User: An arginine, the only one in the binding site, sits on a helix of this target, a DUF4242 domain-containing protein from Mesorhizobium. The binder is a nanobody, and numbering runs sequentially along each chain, without an antibody scheme.

Target: MPRYLVERTFPDGLVVPINDAGVDAMNGVITRNAEKGVTWVQSFVSPDKKHSFCIYDGPSPEAIRSTAQKNSLPVDKITEVRVLDPYFYR

Starting nanobody: QVQLQESGGGLVQAGGSLRLSCTTSGFNFSNSYISWFRQAPGEEREFVGRILLDSGRTRYADSVKGRFTISRDNAKNTFYLQMNSLKTEDTAVYYCAAKHVFMKPEYWGQGTQVTVSS

This is the structural model for those sequences.
């Protein structure tokens, strides 16, 4: 399964609420992603919360862009990536 | 451009009912919620209720619980506030607001006046 890095900009800041609205939204994201074969792996968020770097497994960049649109999340750039993990060398 | 417009306000006698509408455009509803607020003269805005757009779950302020119901027209990007058993204390300008859960900006309508006479 190809892996993608998705860069996003939130001009006014990303909010990740730990409440019923946040849980509802996250469950919606997971469901919509699964319909396109897209699995969220991990995300990194800048300290000012204006940038995110999200890693997904998915069949194509088009699938990644489609899920972002359905999830109302911005996309600046999608880059196919491979894993390099220091544990591979231990 | 995200736009919200409230309508349906007016004069109603205490004990009566009124239905407000919030028509939205330019807003993607996934991961989002619509809230209703009200503001009486000289007071701060008061939360009335909200609907989570992915699940349909609603939450209401204690002062309106059991009397007000929020619903959605799936065909028209329109949200309703059904107000029953109205009291003079419900007199206010009513606002709808839209927000994406993961994003900071909140989008507001211009408000519609509701006046409850005794």

How do they meet?

Reply: The structures and outcomes here are computed by a structure prediction model, not measured, so real binding may differ. That arginine, target R32, pairs with binder D54. The nanobody's CDR2 loop lies along the same helix, near acidic target residues D20 and D24. CDR1 spans the helix and the target loop around S72, while CDR3 covers a hydrophobic patch including target F10, P17, A25 and M26.

User: What does N to S at position 31 do?

Reply: Binder N31, in CDR1, rests against target A25 and hydrogen-bonds to target R32 and the N71 backbone. The mutation is predicted to strengthen binding and is carried forward. Serine keeps the A25 and R32 contacts, though the N71 bond goes, as does one from binder H100 to the target S72 backbone. A smaller side chain may simply fit this space better.

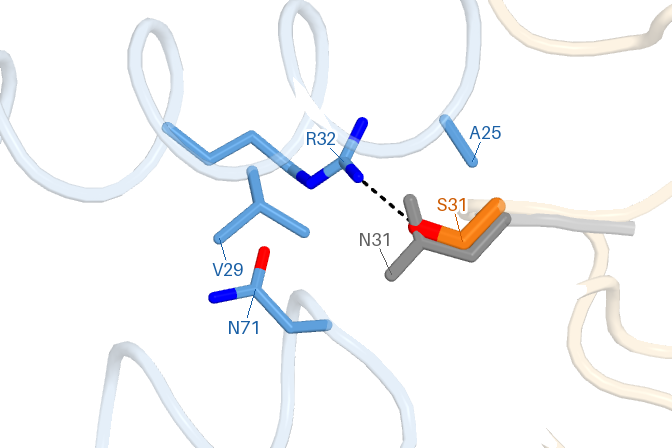
N to S at position 31, with the old side chain gray, the new one orange, and target A25, V29, R32 and N71 blue. The close-ups each come from a single predicted structure, whose polar contacts are dashed; the discussion ignores those that don't recur across predictions.

User: How about R to N at position 50, D to N at 54 and K to Q at 104 together?

Reply: In CDR2, R50 and D54 form salt bridges with target D20 and R32 respectively, while K104 in CDR3 touches target D12 and V15. Predicted binding is reduced relative to the best design so far. Both bridges disappear, although binder N54 hydrogen-bonds to target D24, binder R57 pairs with target D20, and binder Q104 adds target G13. No single mutation can be blamed.

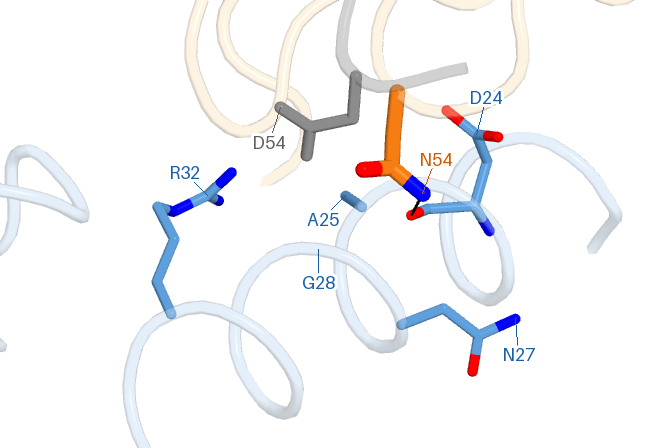
D to N at position 54, with target D24, G28 and R32.

User: And S to G at position 31, S to G at 55 and V to I at 101?

Reply: Binder S31 contacts target A25 and R32, S55 in CDR2 hydrogen-bonds to target D24, and V101 in CDR3 nestles among target P17, A21 and A25. This mutant comes out far behind in the prediction. The model cannot place it reliably, leaving no new contacts to interpret.

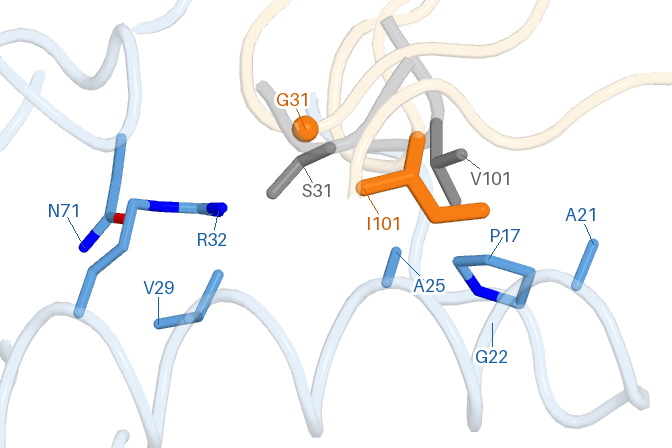
V to I at position 101 and S to G at 31, with target P17, A21, A25 and R32.

User: What about V to I at position 101 alone?

Reply: Valine sits against the same target trio, P17, A21 and A25. Predicted binding is greatly reduced, again without a trustworthy pose. The hollow is probably too shallow for an extra carbon. This mutation could account for the previous result, so the effect of the glycines stays unknown.

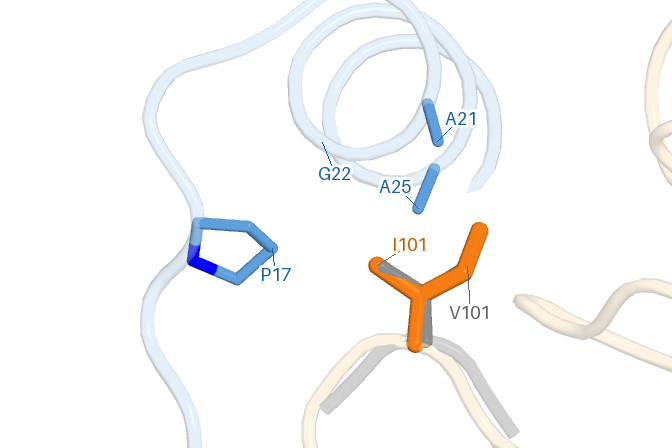
V to I at position 101, with target P17, A21, G22 and A25.

User: What happens with S to K at position 55?

Reply: Binder S55 hydrogen-bonds to target D24 through both backbone and hydroxyl. Lysine is predicted to weaken binding. It loses those bonds and only grazes target N27, while binder R57 pairs with D24 instead. The aspartate seems better served from this position by a short hydrogen-bond donor than by a long, charged one.

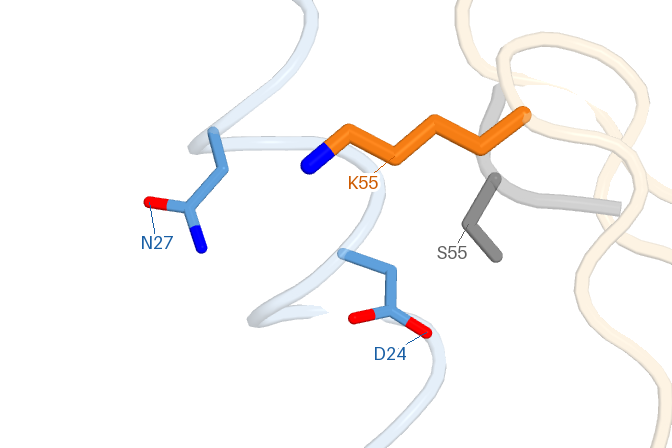
S to K at position 55, with target D24 and N27.

User: Suppose we combine D to Y at position 54, M to Y at 103 and E to Q at 106?

Reply: Binder D54 pairs with target R32 and touches G28, but lies near the like-charged target D24. In CDR3, M103 touches target F10 and L73, and E106 has no lasting contact. The mutant comes out ahead in the prediction and becomes the best design so far.

Binder Y54 lies across target D24, N27, G28 and T31, hydrogen-bonding to T31 and, through its own backbone, to D24. Binder Y103 keeps target F10 and bonds to the S72 backbone. Broader packing and relief of charge repulsion may both help, though this mutant cannot divide the credit.

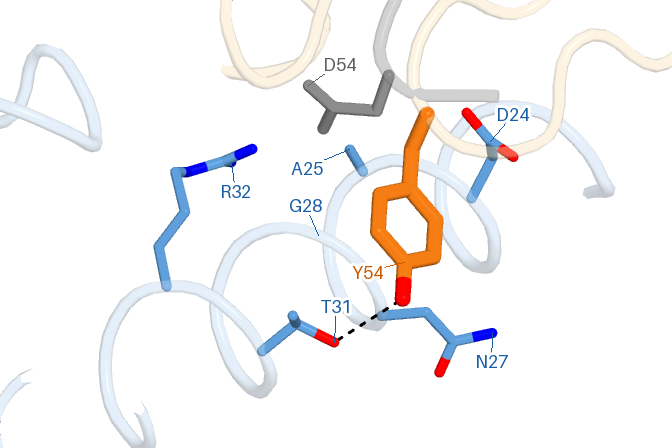
D to Y at position 54, with target D24, N27, G28, T31 and R32.

User: What of Y to T at position 33, R to F at 50 and Y to I at 54?

Reply: Y33 in CDR1 touches target A21, binder R50 pairs with target D20, and binder Y54 covers the target helix from D24 to T31. Predicted binding is sharply reduced. Threonine makes no stable contact, phenylalanine reaches target A21, and isoleucine touches target G28 and R32 without hydrogen bonds. Thinner coverage of the helix is a plausible cause, but the mutations' effects are entangled.

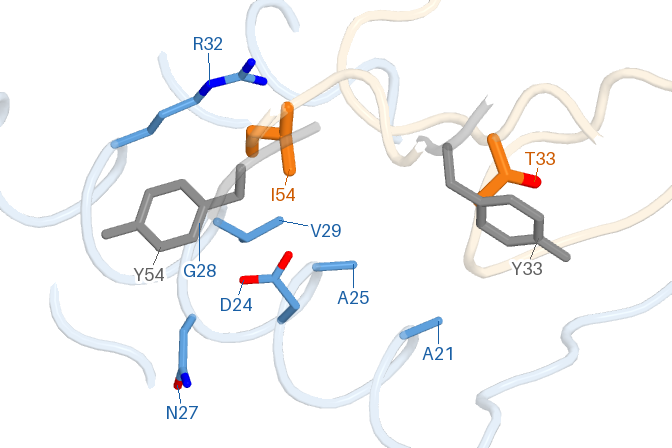
Y to I at position 54 and Y to T at 33, with target A21, D24, G28 and R32.

User: How does F to Q at position 27 fare?

Reply: Binder F27, in CDR1, has no persistent contact with the target. The mutation is predicted to weaken binding greatly. Glutamine makes none either, and binder S31 loses touch with target A25. Direct contacts explain little here; the phenylalanine may support the shape of CDR1 from within.

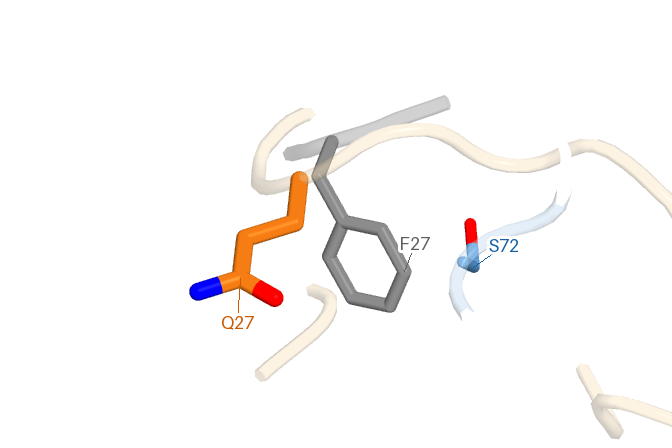
F to Q at position 27, with target S72.

User: And Y to F at position 103?

Reply: Binder Y103 leans on target F10 and hydrogen-bonds to the S72 backbone. Phenylalanine comes out behind in the prediction. The ring still meets F10, but the bond is gone. Since only the hydroxyl differs, it probably contributes by tethering the ring to that target loop.

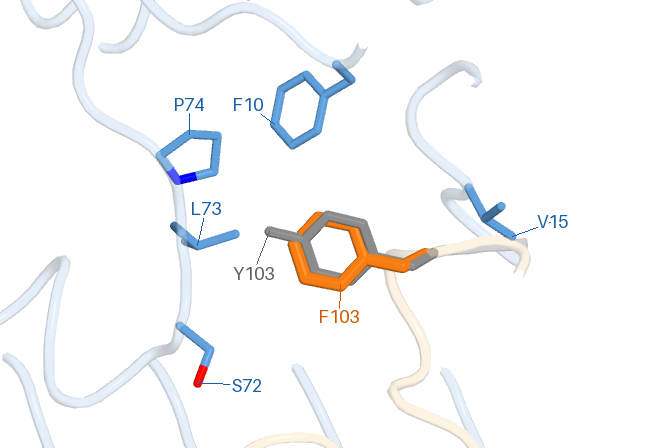
Y to F at position 103, with target F10, S72 and L73.

User: What does F to W at position 102 give?

Reply: F102 in CDR3 sits among target L14, A25, M26 and V29, with its backbone bonded to that of target V15. With tryptophan, predicted binding is reduced. It keeps the backbone bond, A25 and M26, but trades L14 and V29 for target P17 and L73. The larger ring seems to need a different, less favorable seat.

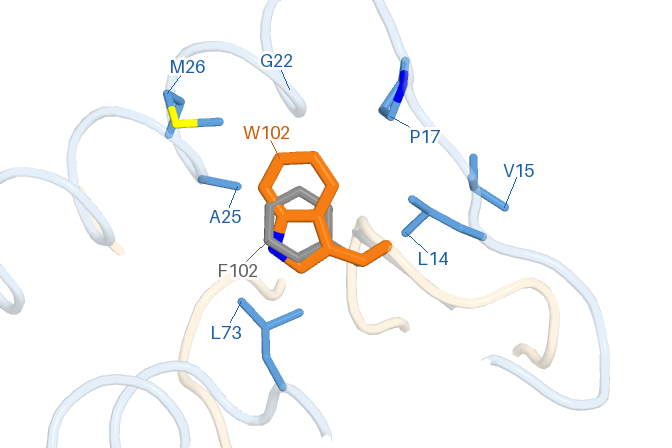
F to W at position 102, with target L14, P17, A25, M26 and L73.

User: What about N to R at position 28, L to V at 52 and Y to R at 54?

Reply: N28 in CDR1 just brushes target K70 and S72, L52 in CDR2 rests on target D20, A21 and D24, and binder Y54 lies along the helix. Together the mutations are predicted to weaken binding severely. No dependable arrangement emerges, so lost packing is only a guess at the cause.

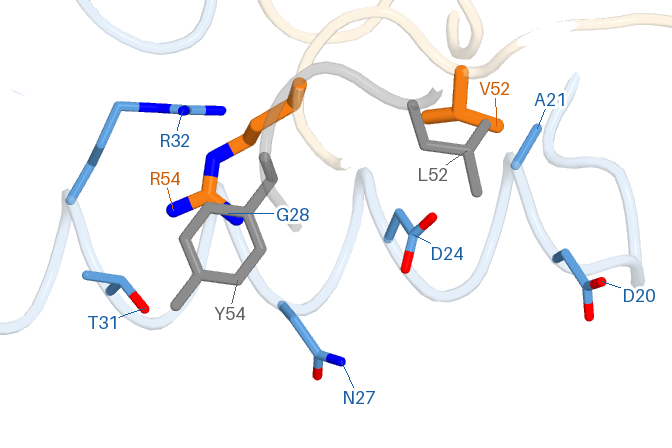
Y to R at position 54 and L to V at 52, with target D20, D24, T31 and R32.

User: And R to N at position 50 by itself?

Reply: Binder R50 makes the salt bridge to target D20. Predicted binding is essentially unchanged, and the best design so far keeps arginine. Asparagine finds no regular partner on the target, which suggests the bridge is dispensable here. Salt bridges near solvent often gain little over contact with water.

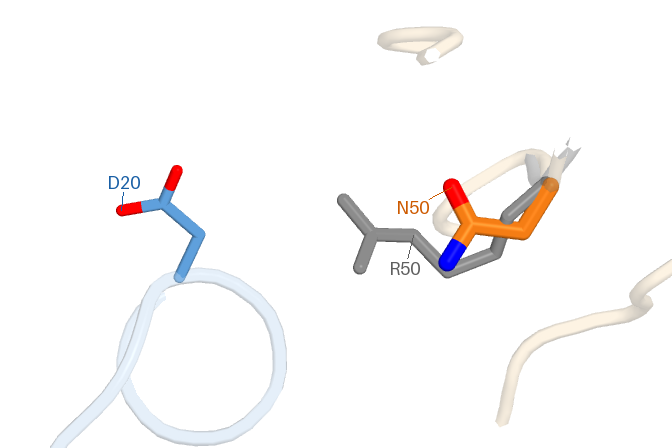
R to N at position 50, with target D20.

User: What follows from F to V at position 102?

Reply: Binder F102 occupies the pocket lined by target L14, A25, M26 and V29. Valine comes out far behind in the prediction. It retains L14 and the backbone bond to target V15, but loses the helix residues. Taken with tryptophan, this suggests a pocket sized for phenylalanine.

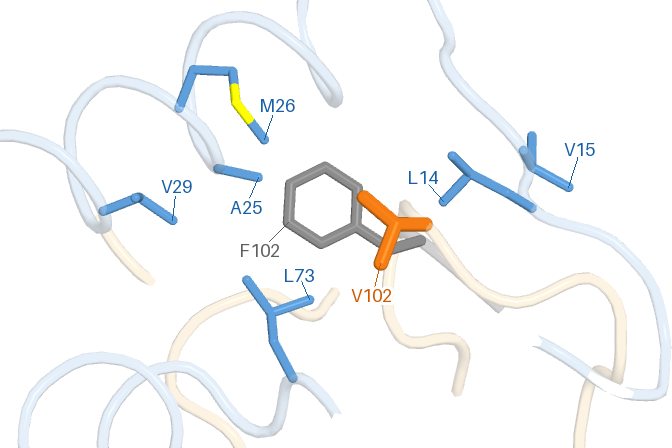
F to V at position 102, with target L14, V15, A25, M26 and V29.

User: How about L to Y at position 53?

Reply: Binder L53, in CDR2, only skims target D24. The mutation is predicted to weaken binding. Tyrosine engages D24 no better. Elsewhere, binder S30 swaps a bond to target S72 for one to R32, and binder F102 loses target L14. The local contacts offer no explanation, so the cost may be indirect.

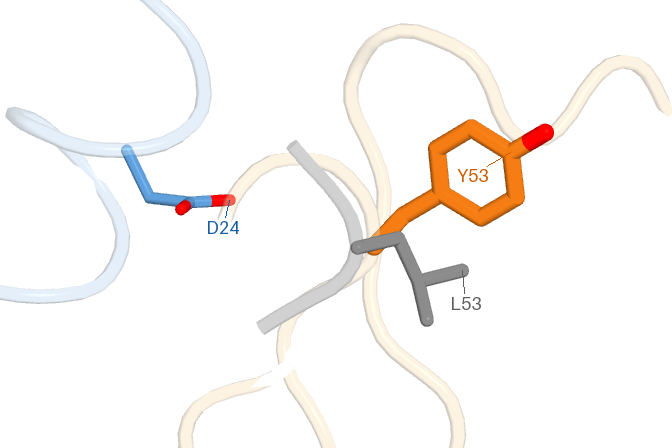
L to Y at position 53, with target D24.

User: What does S to W at position 31 do?

Reply: Binder S31 touches target A25 and hydrogen-bonds to target R32. Predicted binding is much reduced. Tryptophan holds neither contact, and binder S30 loses its bond to the target K70 backbone. The bulky ring probably cannot fit, consistent with serine's advantage over asparagine.

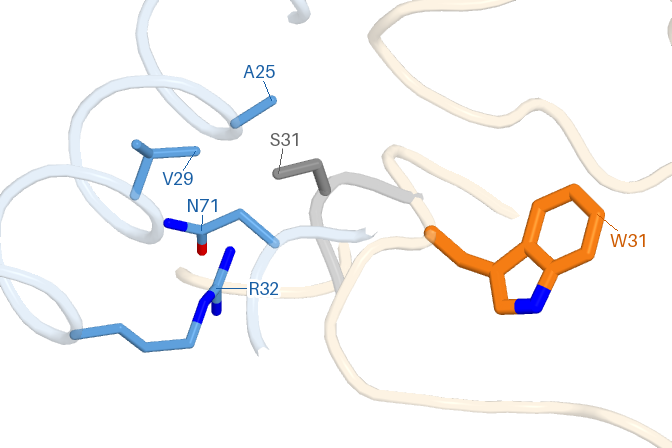
S to W at position 31, with target A25, V29, R32 and N71.

User: And V to W at position 101?

Reply: Binder V101 is tucked against target P17, A21 and A25. In the prediction, this mutant falls far behind the best design so far. Its placement on the target is uncertain, as might be expected if even isoleucine overfills the hollow.

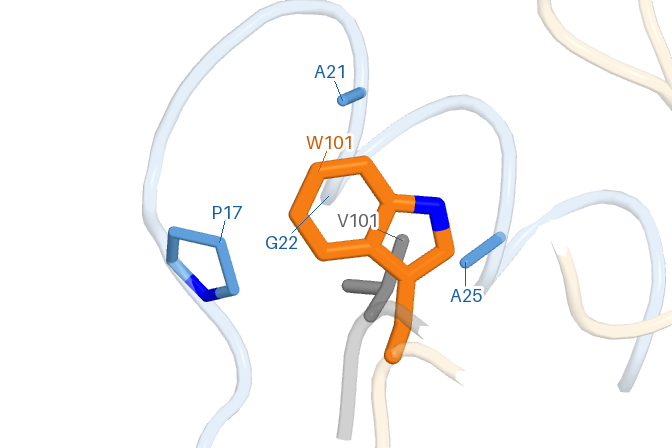
V to W at position 101, with target P17, A21, G22 and A25.

User: What happens with S to T at position 30?

Reply: Binder S30, in CDR1, touches target R32 and hydrogen-bonds to target S72 and the K70 backbone. Predicted binding is improved, and the mutation is kept. Threonine gives up those contacts and settles against target N71. Its methyl group may add useful packing, but the contacts do not clearly explain the gain.

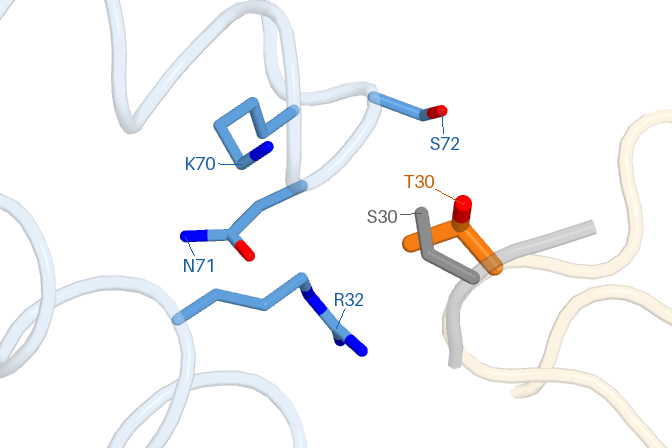
S to T at position 30, with target R32, K70, N71 and S72.

User: On this background, what does V to I at position 101 do?

Reply: Binder V101 still meets target P17, A21 and A25. Isoleucine is again predicted to weaken binding greatly. This time it can be placed, and it touches the same residues, but neighboring binder F102 loses target A25. The extra bulk may nudge CDR3 out of its close fit.

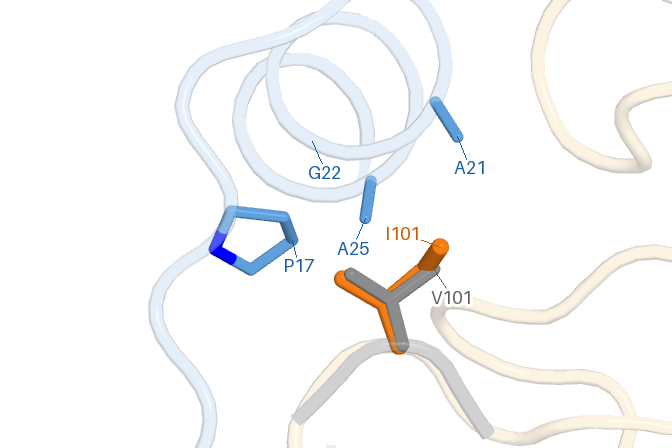
V to I at position 101, shown with target P17, A21, G22 and A25.

User: Which design is best overall, and what does this target want from a binder?

Reply: The best design carries S to T at position 30, N to S at 31, D to Y at 54, M to Y at 103 and E to Q at 106. It comes out far ahead of the start in the prediction, with a confidently modelled interface.

Final nanobody: QVQLQESGGGLVQAGGSLRLSCTTSGFNFTSSYISWFRQAPGEEREFVGRILLYSGRTRYADSVKGRFTISRDNAKNTFYLQMNSLKTEDTAVYYCAAKHVFYKPQYWGQGTQVTVSS

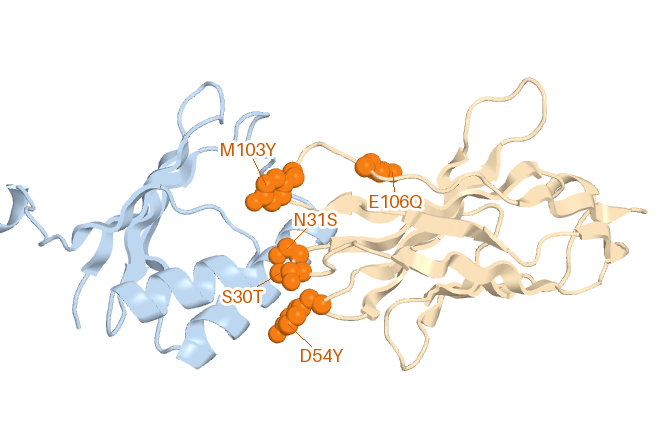
The whole final complex, with the target pale blue, the binder pale orange and side chains that differ from the start as orange spheres.

The predictions favor a closely sized CDR3 on the hydrophobic patch: valine at 101 against target P17, A21 and A25, phenylalanine at 102 against target A25, M26 and V29, and tyrosine at 103 linking target F10 to the S72 backbone. In CDR2 they favor serine at 55 for target D24, and probably tyrosine at 54 along the helix, though that position is never changed alone. In CDR1 they prefer small hydroxyl-bearing residues, threonine at 30 and serine at 31. The salt bridge from binder R50 appears optional.

They argue against extra bulk at binder positions 31 and 101, a larger or smaller side chain at 102, lysine at 55 and loss of the hydroxyl at 103. They also favor keeping binder F27 and L53, even though these have little or no contact with the target.